Scientist: The target is an RsiG-like domain-containing protein from an Actinomycetes bacterium.

Target sequence: MPAPDGEAMTGVARFSRTRQVLEPAFLEGISDLSLEEVRRRRAMALAEREFLSFLRRLVQVRRDALTAESQRRATGSAPPPLLEELQRVLSQGPPRARVRGEAVRVVLPAEDVEEAERRADEMVGRLIVDDPRALEDEHLAEAIEVLARGEREVSGDRSAVMRVHDSLQDELKHRYREDPSRALS

Starting minibinder: MAEELIELIRRFNPRAMDPRLVPVSLEALRLLRAASGGASPELDRAIDEAVAALSRRYEEVQREEREARQ

Predicted complex (target, then binder):
């Protein structure tokens, strides 16, 4: 009985989606996969891309908050912290039109939000971002740099996931051109 | 400066916002609340009101999605 494998899969499954989507095996033999399997893998890549987009924004918001404190120390006064970020986020327009054939979630699942918050906390903890005035200059600068590195890593992962999604999407478009009845749902 | 933020926060419409942006908006507001440090009670109230409105909106959207799947 493979109970040890099952337990390992449970513990790894939540953060391993990025790893699973990015492994070369995810795209190997794509032309031999069933249509259903190609659709399933595309949905997984899309979900991962949306998760990484959220995580990137969360890290950027935290970085901007710490940067505002750094600017306050340098100038003796602070620009409004996060003003431009709040303007961007709060003034976003109506939802985009749906793309036919894709399931686009209105909101991230709660478990994805929780996972993103956990990963951001591992970069720079919530207690630090909530009270940056308690940090000495060197530690504040380091926290900003940690978030900057994390943001670059998330952006790289998101770009790689996007390429995987695009490969799966191209395969689906190829199959639909050859037999349009396959796009019935 | 605080006045600009208060006006921005009080003018937005949570029901017009793309619901996918609510969690990051809540994080931004939470961090702004912490950065205020109590220095502007009017700003703090505006933030608290916005957080409450966004949280309610998000719960409604999540409920509606669950009901639509049944």
């Amino acid at each position: 009985m493979p109970a040890p494998d099952g337990e390992a899969m449970t513990g790894v499954a939540r953060f391993s989606r990025t790893r699973q989507v990015l492994e070369p095996a995810f795209l190997e033999g794509i032309s031999d996969l069933s249509l259903e399997e190609v659709r399933r893998r595309r949905a997984m890549a899309l979900a991962e891309r949306e998760f990484l987009s959220f995580l990137r924004r969360l890290v950027q918001v935290r970085r901007d908050a710490l940067t505002a404190e750094s600017q306050r120390r340098a100038t003796g006064s602070a620009p409004p912290p996060l003003l431009e970020e709040l303007q961007r986020v709060l003034s976003q327009g109506p939802p985009r039109a749906r793309v036919r054939g894709e399931a686009v979630r209105v909101v991230l699942p709660a478990e994805d939000v929780e996972e993103a918050e956990r990963r951001a906390d591992e970069m720079v903890g919530r207690l630090i971002v909530d009270d940056p005035r308690a940090l000495e200059d060197e530690h504040l600068a380091e926290a900003i740099e940690v978030l900057a590195r994390g943001e670059r890593e998330v952006s790289g992962d998101r770009s790689a996931v996007m390429r995987v999604h695009d490969s799966l999407q191209d395969e689906l478009k190829h199959r639909y051109r050859e037999d349009p009845s396959r796009a019935l749902s | 400066m605080a006045e600009e933020l208060i006006e921005l926060i009080r003018r937005f419409n949570p029901r017009a916002m793309d619901p996918r942006l609510v969690p990051v908006s809540l994080e931004a507001l939470r961090l702004l609340r912490a950065a205020s440090g109590g220095a502007s009670p009017e700003l703090d109230r505006a933030i608290d009101e916005a957080v409450a409105a966004l949280s309610r909106r998000y719960e409604e959207v999540q409920r509606e999605e669950r009901e639509a799947r049944q």

Colleague: All structures and binding effects here are computed, not measured.

Scientist: In the binder, do aspartate in place of Met1, arginine in place of Phe12, leucine in place of Met17 and alanine in place of Leu31 strengthen or weaken the complex?

Colleague: They weaken it, by prediction, leaving no reliable pose. Phe12 and Met17 originally cover target Leu90, and Leu31 meets target Val61, Arg62, Ala65 and Val129. Lost hydrophobic contact may be responsible.

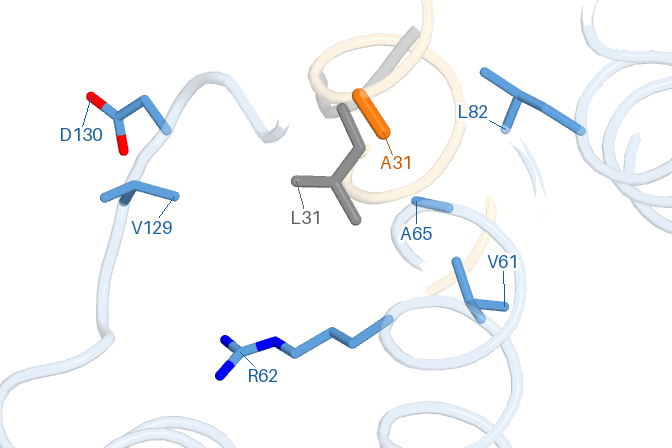
Alanine replacing binder Leu31 near target Val61, Arg62 and Ala65, with old side chains gray, new ones orange and target residues blue. In every panel, a dashed line is a polar contact in that particular model; the text counts only contacts that most of the models share.

Scientist: Is binding diminished with proline in place of Ala16?

Colleague: Yes, predicted binding drops, and the binder's placement becomes uncertain. This loop alanine only grazes target Gln92, Gly93 and Pro94, so contacts explain little. Proline may restrict the loop's shape.

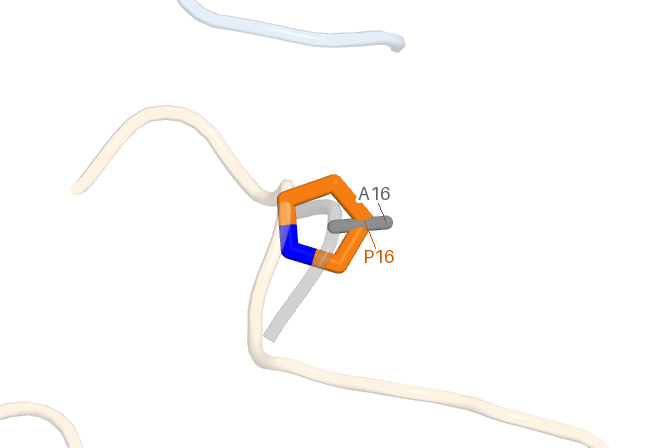
Proline replacing binder Ala16, with no target residue close enough to draw.

Scientist: How do valine in place of Glu4, tryptophan in place of Leu5, asparagine in place of Leu8 and isoleucine in place of Arg20 look?

Colleague: Very poor; modelled binding deteriorates sharply, without a dependable pose. The first-helix leucines normally cover target Pro80, Leu83, Leu86 and Gln87, while Arg20 meets target Val106. Extra bulk or polarity could spoil that packing.

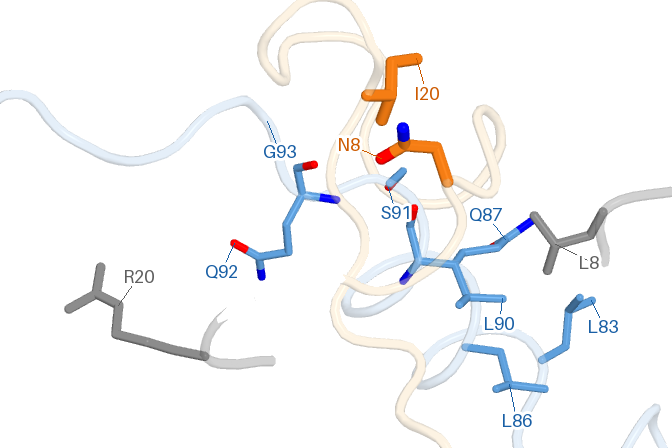
Binder Ile20 and Asn8 laid onto the earlier pose, with target Leu86, Gln87 and Gln92.

Scientist: I'm worried valine in place of Leu21 might wreck binding. Should I be?

Colleague: No, predicted binding hardly moves. This second-helix position trades target Gln92 for Val89, apparently an even exchange. The starting design stays.

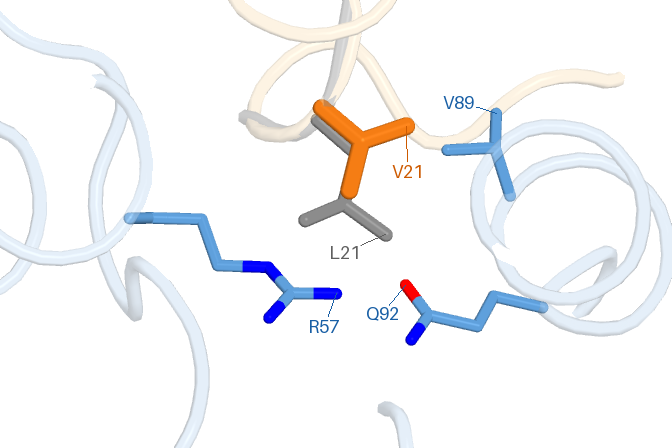
Valine replacing binder Leu21 near target Arg57, Val89 and Gln92.

Scientist: Does asparagine in place of Asp18 strengthen or weaken the complex?

Colleague: It greatly strengthens the modelled complex, giving the best design so far. The aspartate only brushes target Gly93; asparagine rests against target Pro94 and Pro95, with a backbone hydrogen bond to Gln92. Binder Arg20 gains a hydrogen bond to target Arg105's backbone, though binder Tyr58 loses one. Removing the charge probably lets the loop settle closer.

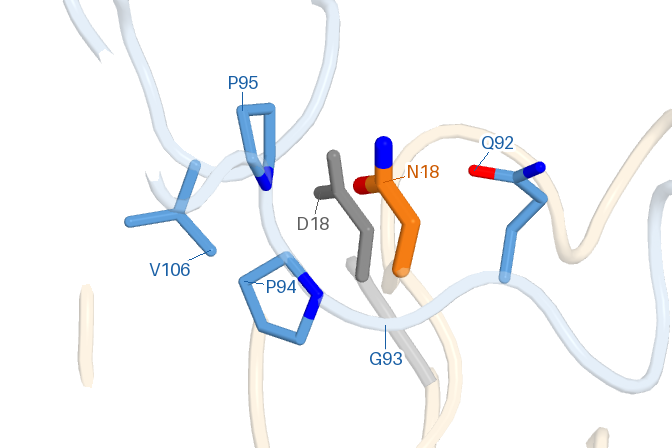
Asparagine replacing binder Asp18 near target Gln92, Pro94 and Pro95.

Scientist: Is binding diminished with valine in place of Ser25, leucine in place of Gln62 and aspartate in place of Glu65?

Colleague: No, it is predicted to improve, and all three carry forward. Binder Val25 and Leu62 turn glancing contacts into hydrophobic packing on target Val89 and Val107, respectively. Position 65 exchanges a hydrogen bond to target Val106's backbone for a salt bridge with Arg105. The gain comes despite binder Asn18 losing its hydrogen bond.

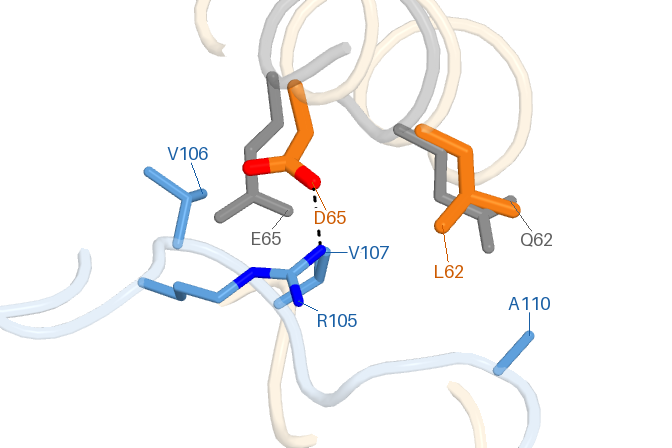
Aspartate replacing binder Glu65 and leucine replacing Gln62, near target Arg105 and Val107.

Scientist: How do methionine in place of Phe12, threonine in place of Ala16, isoleucine in place of Val24 and asparagine in place of Ser36 look?

Colleague: Promising: computed binding improves, making this the best design so far. The larger Ile24 keeps target Phe54 and Arg57 and adds Leu58. Met12 still covers target Leu90, while Thr16 and Asn36 make little contact. Better filling at 24 is plausible, but no mutation can be credited alone.

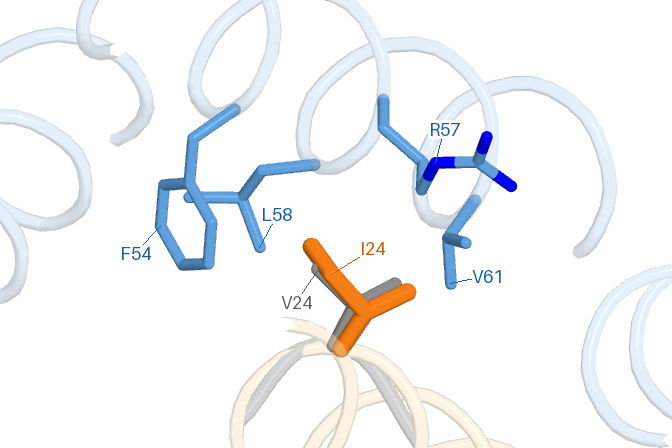
Isoleucine replacing binder Val24 near target Phe54, Arg57 and Leu58.

Scientist: Should I worry about leucine in place of Pro23, arginine in place of Val25, alanine in place of Leu32 and phenylalanine in place of Tyr58?

Colleague: Yes, predicted binding is far worse, with no trustworthy pose. Pro23 normally meets target Phe54 and Val113, Val25 meets target Val89, and Leu32 meets target Pro81. Changing size or charge at these nonpolar contacts could disrupt the fit.

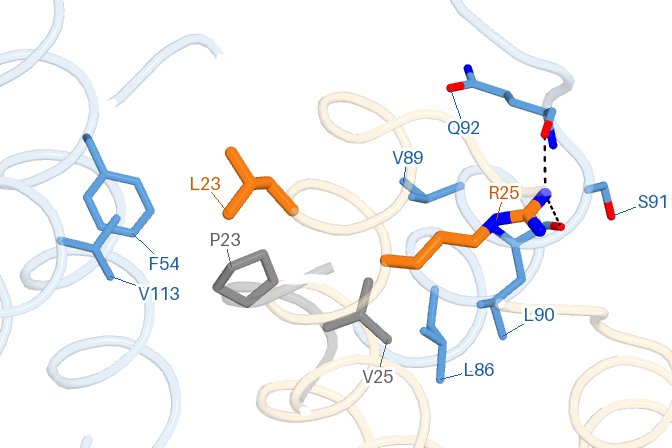
Arginine replacing binder Val25 and leucine replacing Pro23, near target Val89, Phe54 and Val113.

Scientist: Do aspartate in place of Met1, leucine in place of Pro19 and phenylalanine in place of Tyr58 strengthen or weaken the complex?

Colleague: They weaken it greatly in the prediction. Leu19 gives up proline's packing on target Pro95 and Val106, Asp1 loosens from target Pro80, and Phe58 has no lasting contact. Binder Arg20 also loses its hydrogen bond to target Arg105, suggesting the second helix's start shifts.

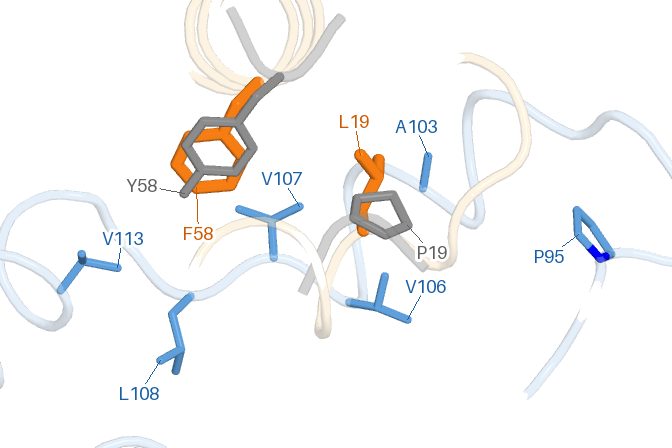
Leucine replacing binder Pro19 and phenylalanine replacing Tyr58, near target Pro95, Val106 and Val107.

Scientist: Is binding diminished with tyrosine in place of Met1, glutamine in place of Ile24 and tyrosine in place of Val25?

Colleague: Yes, severely by prediction, and the pose is uncertain. Glutamine puts a polar group where isoleucine meets target Phe54 and Leu58, and Tyr25 may be too bulky beside target Val89.

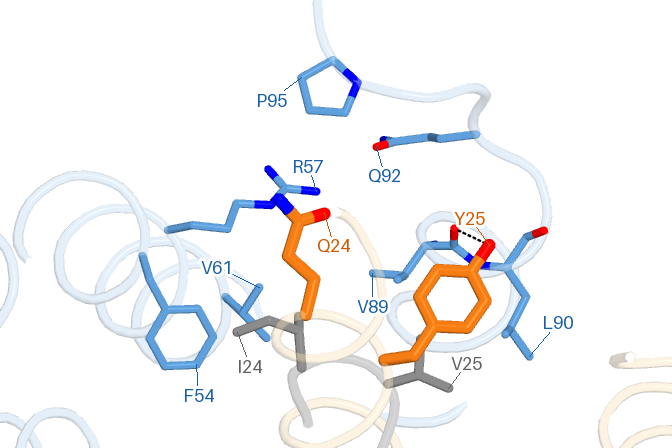
Glutamine replacing binder Ile24 and tyrosine replacing Val25, near target Phe54, Arg57 and Val89.

Scientist: How does valine in place of Pro23 look?

Colleague: Very poor; computed binding falls steeply. Valine still meets target Phe54 and Val113, but binder Pro19 loses target Val106, and binder Arg20 loses target Val107 and its hydrogen bond to Arg105. Proline probably shapes the helix's start, positioning those neighbors.

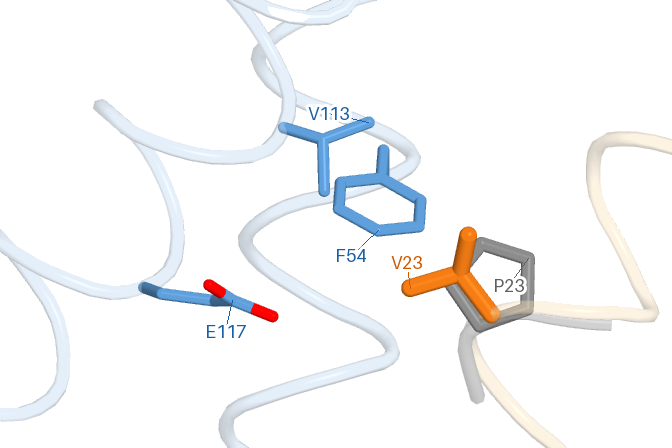
Valine replacing binder Pro23 near target Phe54 and Val113.

Scientist: Might threonine in place of Ile24, tyrosine in place of Leu31 and glutamate in place of Leu62 wreck binding?

Colleague: Yes, it is predicted to worsen greatly. Thr24 keeps target Arg57 but loses Phe54 and Leu58. Tyr31 keeps target Arg62 and Ala65 but loses Val61 and Pro132. Glu62 still meets target Val107, now with a charge. All three plausibly erode hydrophobic packing.

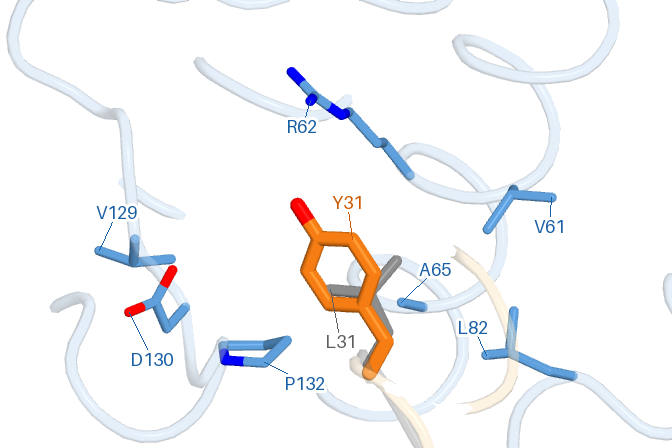
Tyrosine replacing binder Leu31 near target Val61, Arg62, Ala65 and Pro132.

Scientist: Do aspartate in place of Met1, leucine in place of Pro19, glutamate in place of Ile24 and alanine in place of Leu31 strengthen or weaken the complex?

Colleague: They weaken the modelled complex considerably, and no convincing pose emerges. Glutamate would bring charge against target Phe54 and Leu58, and alanine probably cannot fill leucine's space by target Val61.

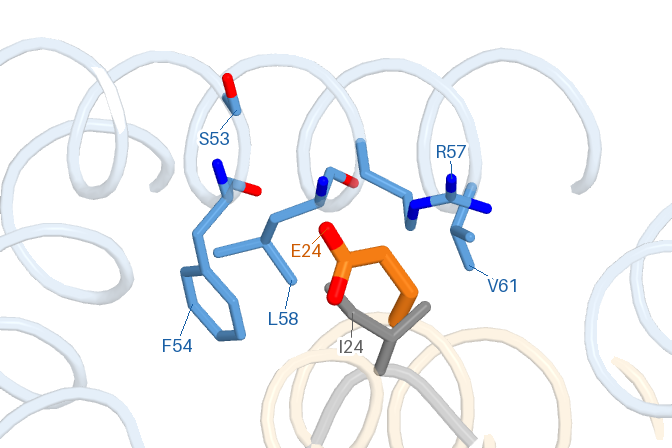
Glutamate replacing binder Ile24, laid onto the earlier pose, with target Phe54, Arg57 and Leu58.

Scientist: Is binding diminished with aspartate in place of Glu4?

Colleague: No, predicted binding is about the same, and the mutation is not kept. Glutamate only skims target Pro80 and Leu83, so losing that contact seems to cost little.

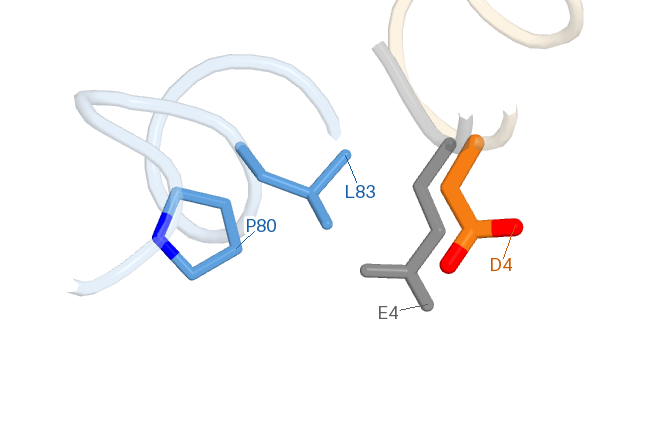
Aspartate replacing binder Glu4 near target Pro80 and Leu83.

Scientist: How do isoleucine in place of Leu5, threonine in place of Leu21 and valine in place of Tyr58 look?

Colleague: Very poor; expected binding drops sharply. Ile5 retains target Pro80 and Leu83, but Thr21 keeps only target Val89, losing Arg57 and Gln92, and Val58 loses tyrosine's light contacts. Binder Arg20's hydrogen bond to target Arg105 disappears too. Valine was tolerated at 21 earlier, so size alone seems an unlikely explanation.

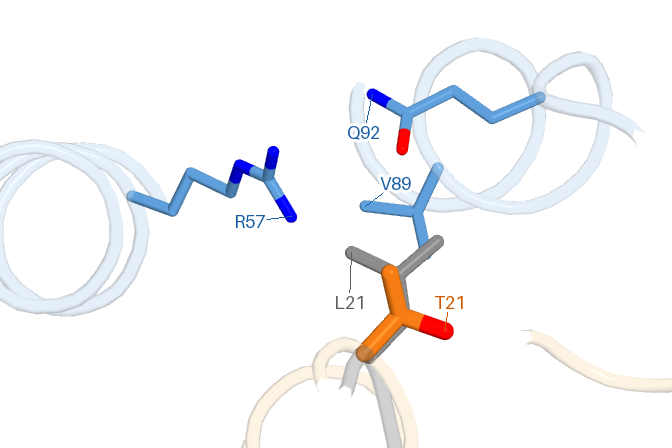
Threonine replacing binder Leu21 near target Arg57, Val89 and Gln92.

Scientist: Should I worry about asparagine in place of Met1, lysine in place of Arg20 and serine in place of Ala35?

Colleague: No, predicted binding is essentially unchanged, and they are not kept. Lysine preserves arginine's salt bridge with target Glu50, hydrogen bond to Arg105 and packing on Val106 and Val107. Asn1 loosens from target Pro80, Ser35 loses a backbone hydrogen bond to target Arg133, and binder Pro19 loses its packing, without evident net cost.

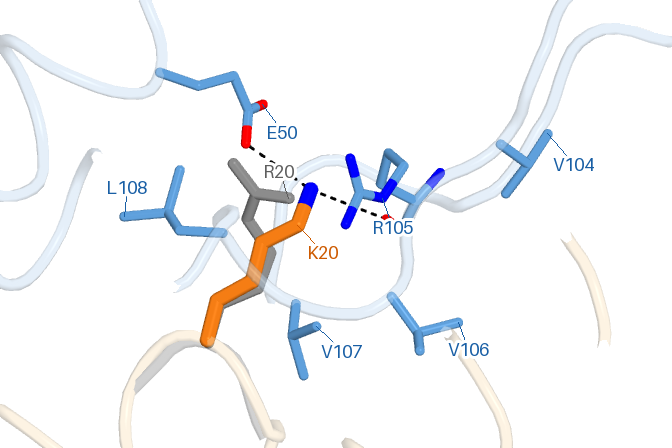
Lysine replacing binder Arg20 near target Glu50, Arg105, Val106 and Val107.

Scientist: Which design is best overall?

Colleague: The one carrying Met12, Thr16, Asn18, Ile24, Val25, Asn36, Leu62 and Asp65. It has a confidently modelled interface and far better predicted binding than the start.

Final sequence: MAEELIELIRRMNPRTMNPRLVPIVLEALRLLRAANGGASPELDRAIDEAVAALSRRYEEVLREDREARQ

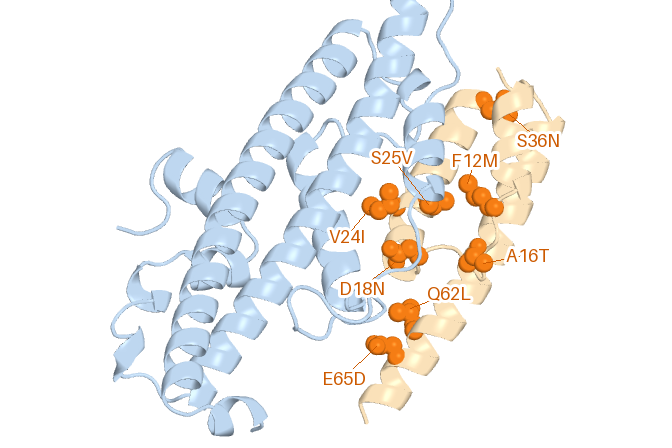
The final complex, target pale blue and binder pale orange, with side chains differing from the start as orange spheres.

Scientist: What does this target want from a binder?

Colleague: The predictions favor neutral asparagine over aspartate at binder position 18, beside target Pro95, and proline at 23, against target Phe54 and Val113. Single mutations support both.

Combined mutations suggest medium-sized hydrophobic side chains at 5, 8 and 12 for target Leu83, Leu86 and Leu90; at 21 and 25 for target Val89; at 24 and 31 for target Phe54, Leu58 and Val61; and at 62 for target Val107. Arginine or lysine at 20 suits target Glu50, and aspartate at 65 suits target Arg105.

The predictions argue against proline at 16 and, less certainly, against replacing Pro19, polar residues at 24, bulky ones at 25, and shrinking or enlarging Leu31.